# A helical minibinder on a Brevibacillus anti-sigma factor antagonist

The surface covered by the binder, on an anti-sigma factor antagonist from Brevibacillus, was largely helical. It mixed hydrophobic side chains with small polar ones, while adjoining loops contributed aspartates and a tyrosine.

Target sequence: MNPTNIFEVTQQETESGTIVFLQGQLDLSMAPYFRTVVEPLVIQKDKTLTLNLRDLRYIDSTGIGIIISFLKMRNEMGTTLNVEEVSPKTQRLFDMIGITKFLMPQKESRMDKTGGTA

Starting binder, 86 residues: SIVLRAVRFFFAQAVADADRRGDNNPEYSSEQIIAVVARQARFHADFMAGGNPAYDGDIERLMRGLRRRLRRALRRVRRRQRRRRQ

Predicted structure:
């Protein structure tokens, strides 16, 4: 098993949706595979979708761009994309590119904010 | 602005990645790599702008710079690859 080089995607179903585990290295060469596996889950607007990055060893701007496209698709459908177990290095990258607040897990108690009140 | 700072940072990362992309993907032309990278960079920029047209001019300018920098970086990679074949 070579978790540091080979990009792999696994899934775990939950009561409300899916957790997708990314591991290895996500770059240009693996971008089509990543999109093909995950995009069908992205379009399921009535289910939650979470990307777990615990075992993701490397991600470049190509991989991040795909995550942003998934986030945009889900936002256009009125739902969210959650990201969890982000390494300190990857978190700093998300912070610097400005997407962190859009990727944080949503808590159930804040799901129904009336009328978009501040 | 926070929006343009984030956009510039993403673009800088995209340029920094260009050598690795060229080296690891010799089957792709420079223009194919630029097209993929620029599309993703534009998705990020548009996402950060949130539809606010006040950013359109700056984003367009940054996109032109991004493409120019990518071409320069990939030209260097392709020269290196030609030398290896000779």
């Amino acid at each position: 098993m070579n978790p540091t080089n080979i990009f792999e995607v696994t899934q775990q179903e939950t009561e409300s949706g899916t957790i997708v585990f990314l591991q290895g290295q996500l770059d240009l060469s693996m971008a089509p595979y990543f999109r093909t596996v995950v995009e069908p889950l992205v379009i399921q607007k009535d289910k939650t979708l979470t990307l777990n990055l615990r075992d993701l060893r490397y991600i470049d701007s190509t991989g991040i761009g795909i995550i942003i496209s998934f986030l945009k698709m889900r936002n256009e459908m009125g739902t969210t994309l959650n990201v969890e177990e982000v390494s300190p290095k990857t978190q700093r990258l998300f912070d610097m590119i400005g997407i962190t607040k859009f990727l944080m897990p949503q808590k159930e108690s804040r799901m129904d904010k009336t009328g978009g009140t501040a | 602005s926070i929006v343009l700072r984030a956009v510039r940072f993403f673009f800088a990362q995209a340029v920094a990645d260009a050598d690795r992309r060229g080296d690891n993907n010799p089957e792709y032309s420079s223009e194919q790599i630029i097209a993929v990278v620029a599309r993703q960079a534009r998705f990020h920029a548009d996402f950060m702008a949130g539809g606010n047209p006040a950013y359109d001019g700056d984003i367009e300018r940054l996109m032109r710079g991004l493409r120019r920098r990518l071409r320069r970086a990939l030209r260097r990679v392709r020269r290196r690859q030609r030398r290896r074949r000779q």

All structures and outcomes described here were computed from models of the interface, and none was measured. Each variant carried one replacement and was compared with the incumbent, the best design up to that point.

## 1. N25→I

The binder's N25, in a loop, rested against target L28. The predicted effect of isoleucine was negative. The variant could not be placed reliably on the target, so contacts offered no explanation; a hydrophobic, β-branched residue may have suited the loop poorly.

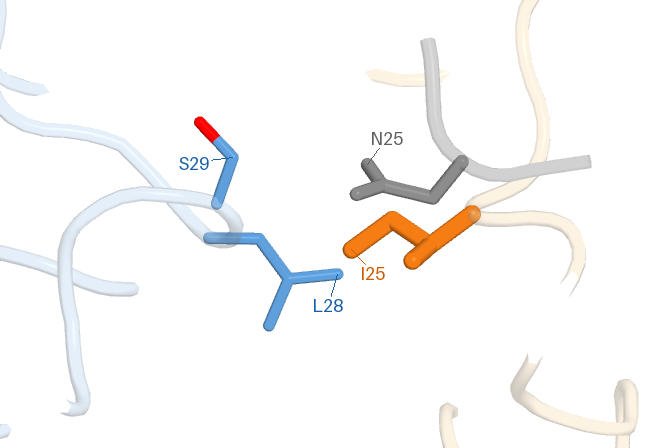
N25→I overlaid on the earlier pose, with the old side chain gray, the new one orange and target L28 and S29 blue. These views use one predicted model apiece and draw its polar contacts as dashes; only those that persist from model to model count as bonds in the text.

## 2. H44→M

In the binder's second helix, H44 touched target I68 and I97 and hydrogen-bonded to the I97 backbone. Methionine was predicted to be harmless, and the incumbent stayed. It kept only the I68 contact, while binder Q40 lost target T62. Its long, nonpolar side chain may have compensated for the missing hydrogen bond.

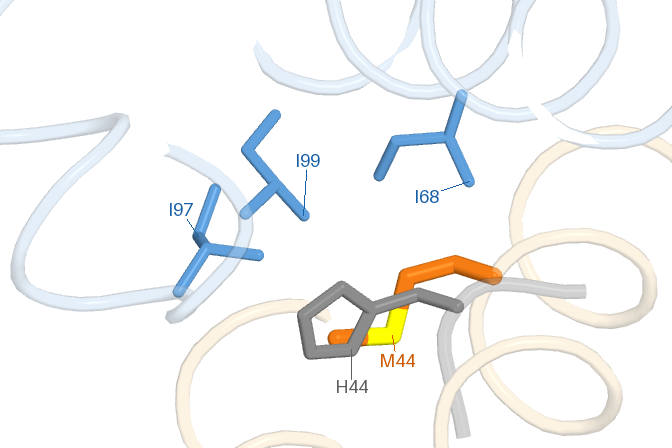
H44→M beside target I68, I97 and I99.

## 3. F47→K

F47, further along that helix, lay against target I68, L71 and F102. The lysine variant scored far below the incumbent. No dependable binding geometry emerged, but placing a charge among these hydrophobic side chains was probably costly.

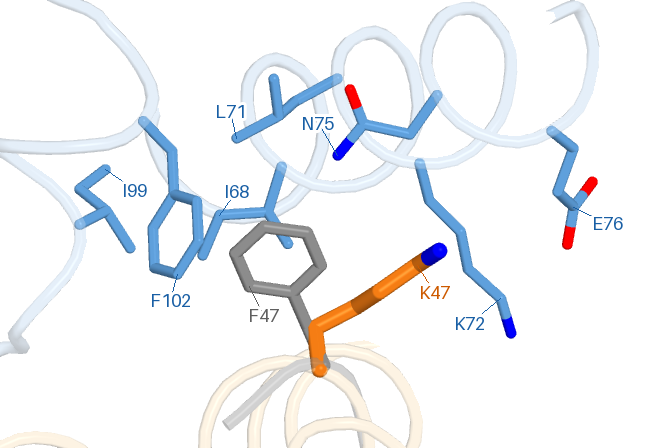
F47→K superimposed on the earlier pose, near target I68, L71, K72 and F102.

## 4. V37→F

V37, in the binder's second helix, had no consistent contact with the target. Phenylalanine had a large positive predicted effect, and the variant became the incumbent. The ring reached target L28 and T62. Binder V36 also gained target T62, and binder F47 gained target I99, although the salt bridge from binder R21 to target D60 disappeared. The larger side chain probably filled space that valine had left empty.

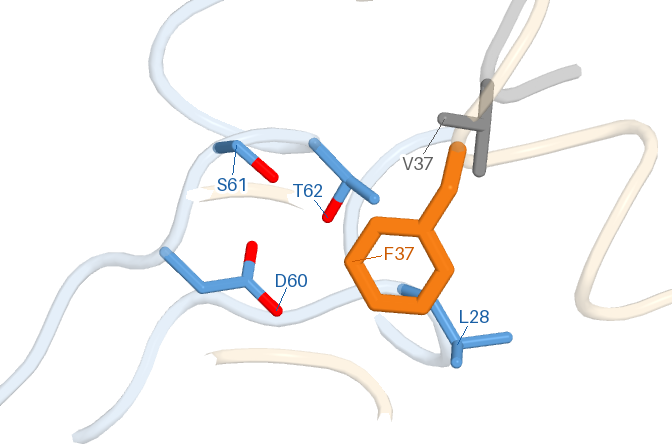
V37→F with target L28, D60, S61 and T62.

## 5. Q40→W

In the incumbent's second helix, Q40 touched target T62 and G65 and hydrogen-bonded to the backbone of target I66. Tryptophan was predicted to be very harmful. The variant's position on the target was uncertain. A glycine lets a neighbouring helix approach closely, so there may have been no room for an indole ring.

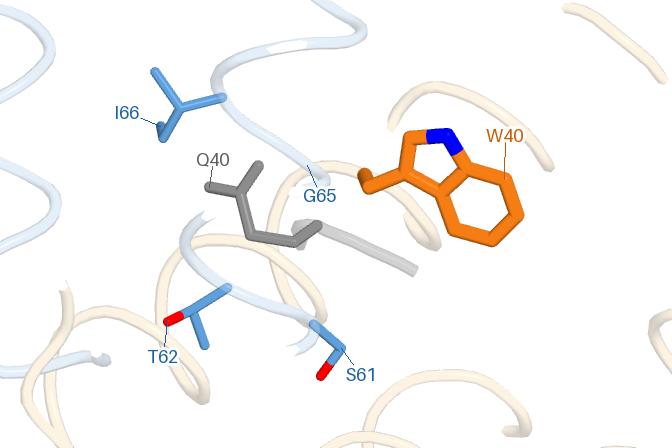
Q40→W laid over the earlier pose, with target T62, G65 and I66.

## 6. H44→V

Binder H44 still spanned target I68 and I97 and bonded to the latter's backbone. With valine, the design scored below the incumbent. The new residue reached only I68. Binder A6 lost target I97, binder M48 shifted from target G98 to I97, and binder N24 gained a hydrogen bond to target D27. Since methionine had been tolerated with the same direct contact, valine's short, branched shape was a plausible cause.

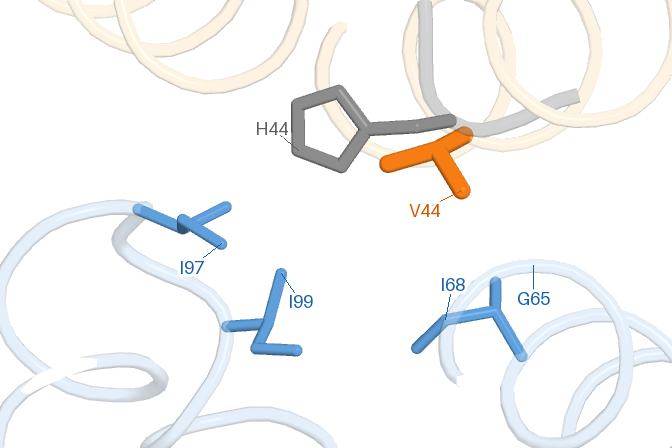
H44→V near target G65, I68, I97 and I99.

## 7. F43→T

F43, in the binder's second helix, leaned on target S69. Threonine was predicted to be helpful and was carried forward alongside F37. It retained S69 and added target I68. A compact side chain bearing both a hydroxyl and a methyl group perhaps matched this partly polar site better than a large ring.

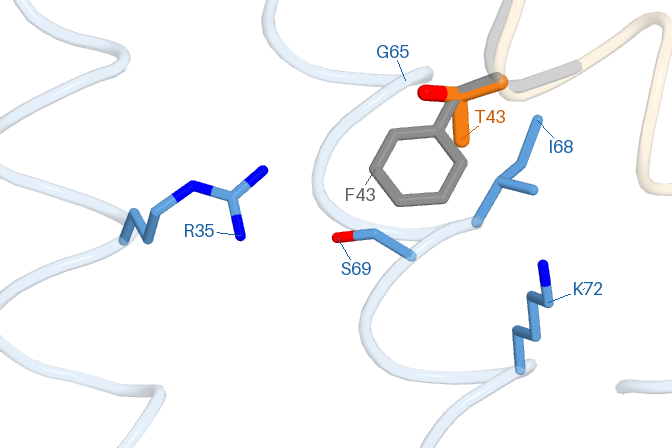
F43→T facing target I68, S69 and K72.

## 8. R20→N

R20, in the binder's first helix, only grazed target Y58. The asparagine variant scored about level with the incumbent and was not kept. It made no persistent target contact, suggesting that this position contributed little.

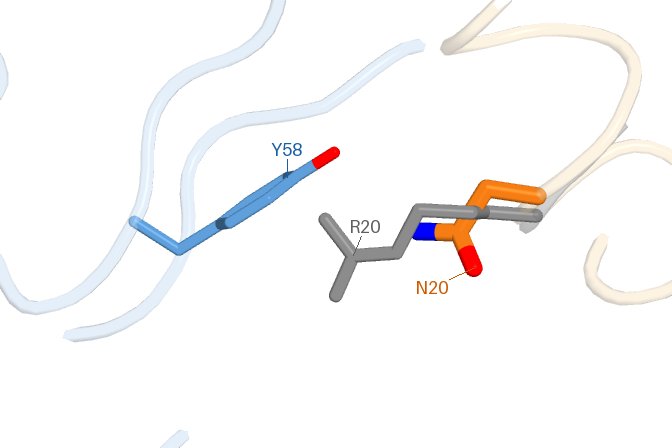
R20→N next to target Y58.

## 9. N25→E

By this stage, the binder's loop residue N25 just brushed target S29. The predicted effect of glutamate was neutral, leaving the incumbent in place. It touched target L28 and S29 but brought its negative charge close to target D27. Added contact and repulsion may have cancelled.

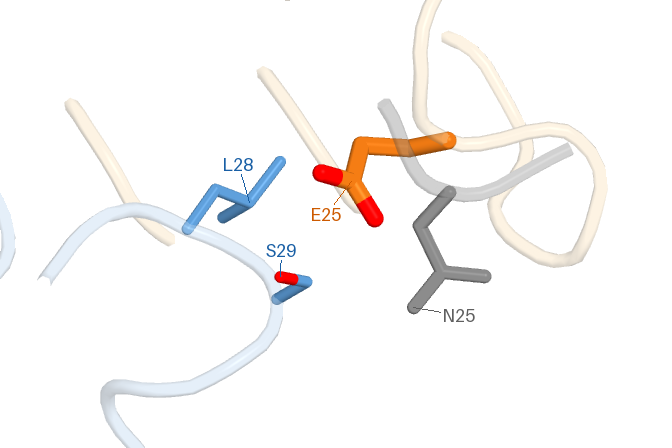
N25→E alongside target L28 and S29.

## 10. R21→V

In the incumbent's first helix, R21 formed a salt bridge with target D27. Valine was predicted to be harmless, though it was not adopted. It met target L28, which binder I33 ceased to touch. The salt bridge therefore seemed exchangeable for modest hydrophobic contact.

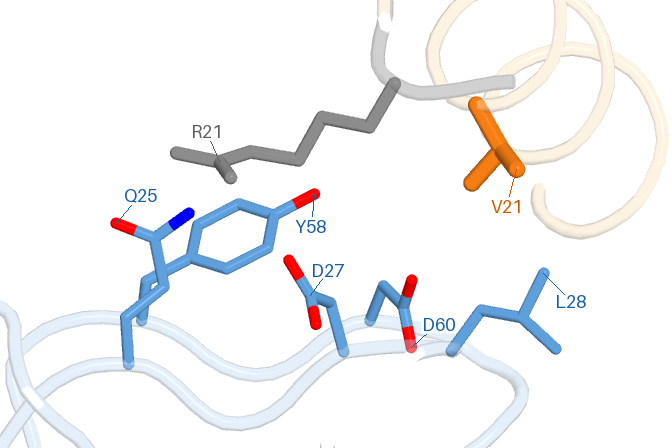
R21→V with target D27, L28 and D60.

## 11. N24→F

N24, at the end of the binder's first helix, hydrogen-bonded to target D27 and S29. The predicted effect of phenylalanine was strongly negative. The ring found no steady partner. Binder V36 lost target T62, and binder T43 lost target I68, which binder F10 picked up. The likely cost was giving up hydrogen bonds with no local packing in return.

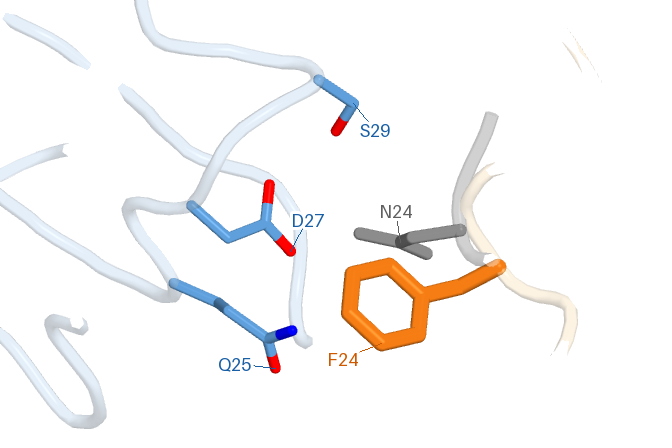
N24→F near target Q25, D27 and S29.

## 12. A6→Y

Early in the binder's first helix, A6 touched target I97. Tyrosine left the predicted outcome essentially unchanged, and alanine was retained. The ring extended across target M96, I97 and G98; the contacts did not explain why this wider coverage brought no benefit.

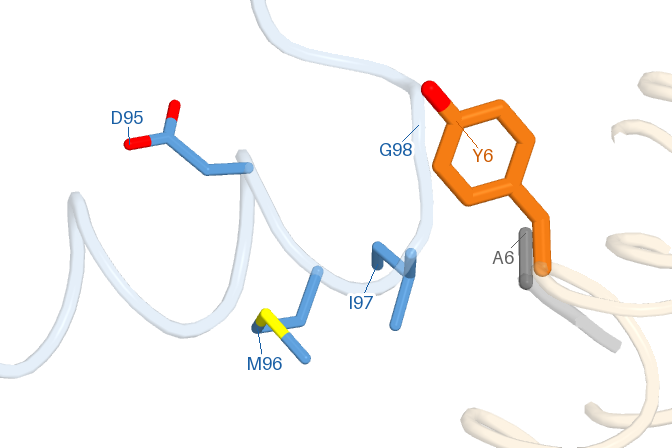
A6→Y beside target M96, I97 and G98.

## 13. F10→S

F10, a turn further along, nestled against target S61, I64 and I97. Serine scored below the incumbent. Only a marginal contact with I97 remained, so the small polar group presumably left hydrophobic surface uncovered.

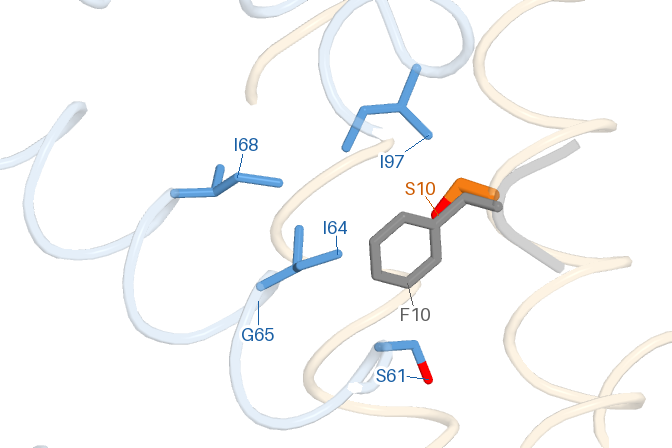
F10→S opposite target S61, I64 and I97.

## 14. F10→Q

The same binder ring, against target S61, I64 and I97, was replaced with glutamine. This was predicted to be very harmful. Glutamine retained only I97, and binder Q13, V36 and T43 lost target L93, T62 and I68, respectively. Binder F37 regained target L28, while binder R39 approached the like-charged target R35. As with serine, a polar group apparently could not stand in for the ring, and the wider rearrangement may have deepened the loss.

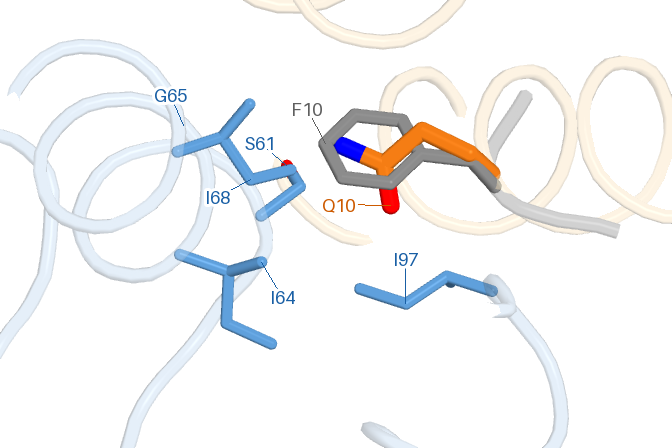
F10→Q with target S61, I64, I68 and I97.

## 15. F47→I

Binder F47 now sat among target I68, L71, K72, I99 and F102. Isoleucine had a large negative predicted effect. It kept I68, K72 and F102 but lost L71 and I99. Together with the lysine result, this suggested that the site needed the ring's size and shape as well as its hydrophobicity.

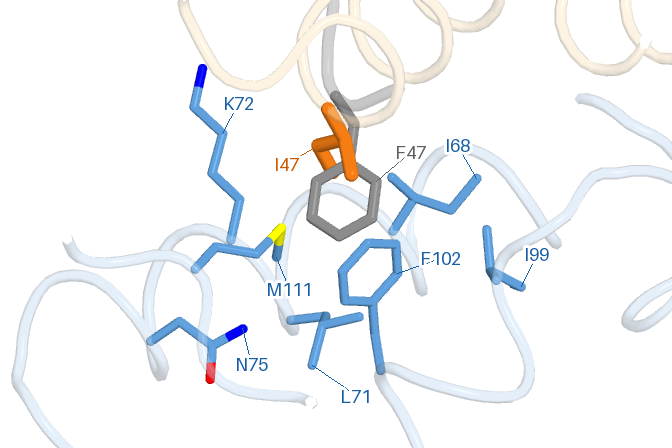
F47→I among target I68, L71, K72, I99 and F102.

## 16. H44→N

Binder H44 had kept its contacts with target I68 and I97, including the backbone hydrogen bond. The asparagine variant scored far below the incumbent. The new side chain touched only I68, which binder T43 lost. As with valine, binder A6 left target I97 and binder M48 moved there from target G98. Neither shift had accompanied methionine, so sufficient length may have mattered more than the hydrogen bond, although the three replacements were made in different incumbents.

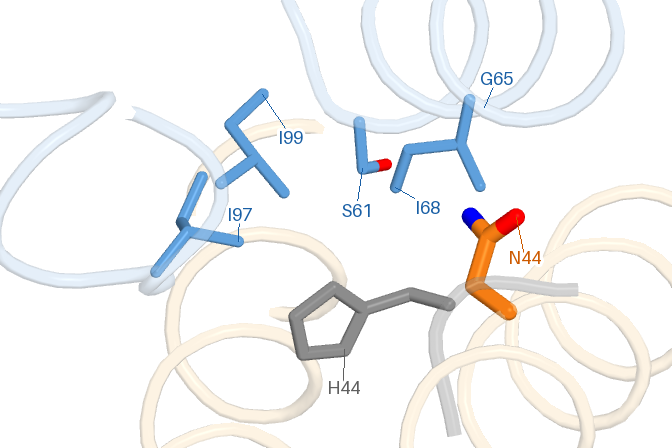
H44→N close to target G65, I68, I97 and I99.

## 17. R21→F

Binder R21 remained paired with target D27. The predicted effect of phenylalanine was positive, and this variant became the incumbent. The ring lay across target D27, L28 and S29. Binder Y28 gained target S29, and binder F37 gained target L28 and D60, while binder I33 lost L28. The close approach of like charges between binder D17 and target D60 also disappeared. Where valine had merely matched arginine, the broader ring probably covered enough surface to surpass it.

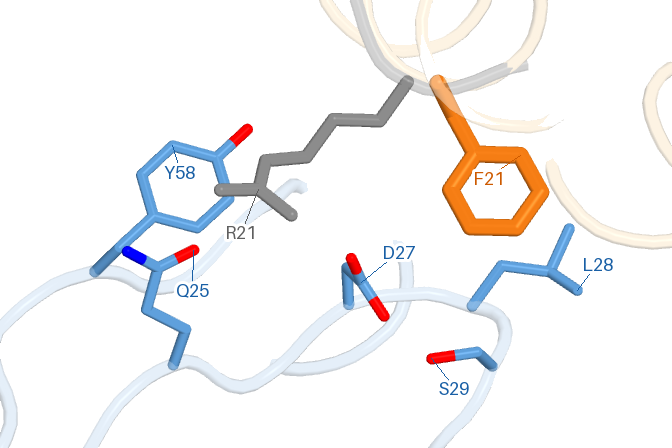
R21→F against target D27, L28 and S29.

## The resulting design

The best design overall carried R21→F/V37→F/F43→T. It scored far above the start, and its interface was predicted with confidence.

Final sequence: SIVLRAVRFFFAQAVADADRFGDNNPEYSSEQIIAVFARQARTHADFMAGGNPAYDGDIERLMRGLRRRLRRALRRVRRRQRRRRQ

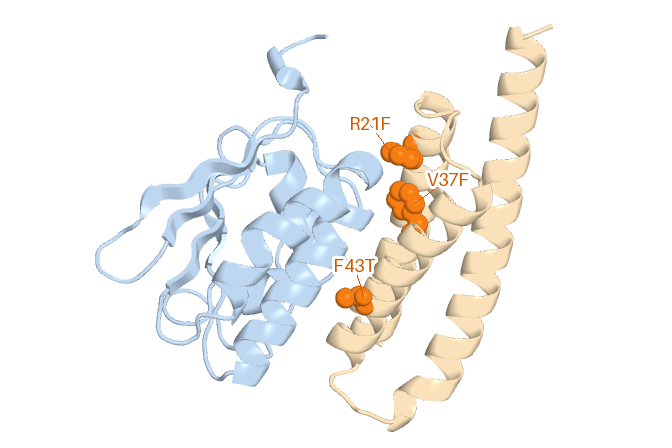
The final complex, with the target pale blue, the binder pale orange and the side chains of R21→F/V37→F/F43→T as orange spheres.

## What the predictions favored

The predictions favored phenylalanine at binder position 47, among target I68, L71, I99 and F102, and at position 10, against target I64 and I97. Polar replacements were predicted to be harmful at both, as was isoleucine at 47. Further rings at binder positions 21 and 37 were favored around target L28.

Elsewhere on the binder, the models preferred compact threonine at 43, glutamine at 40 opposite target G65, and hydrogen-bonding asparagine at 24. Position 44 accepted histidine or methionine, while positions 6 and 20 were indifferent to the replacements tried. The predictions argued against large rings at 24, 40 and 43, short side chains at 44, and isoleucine in the loop at 25.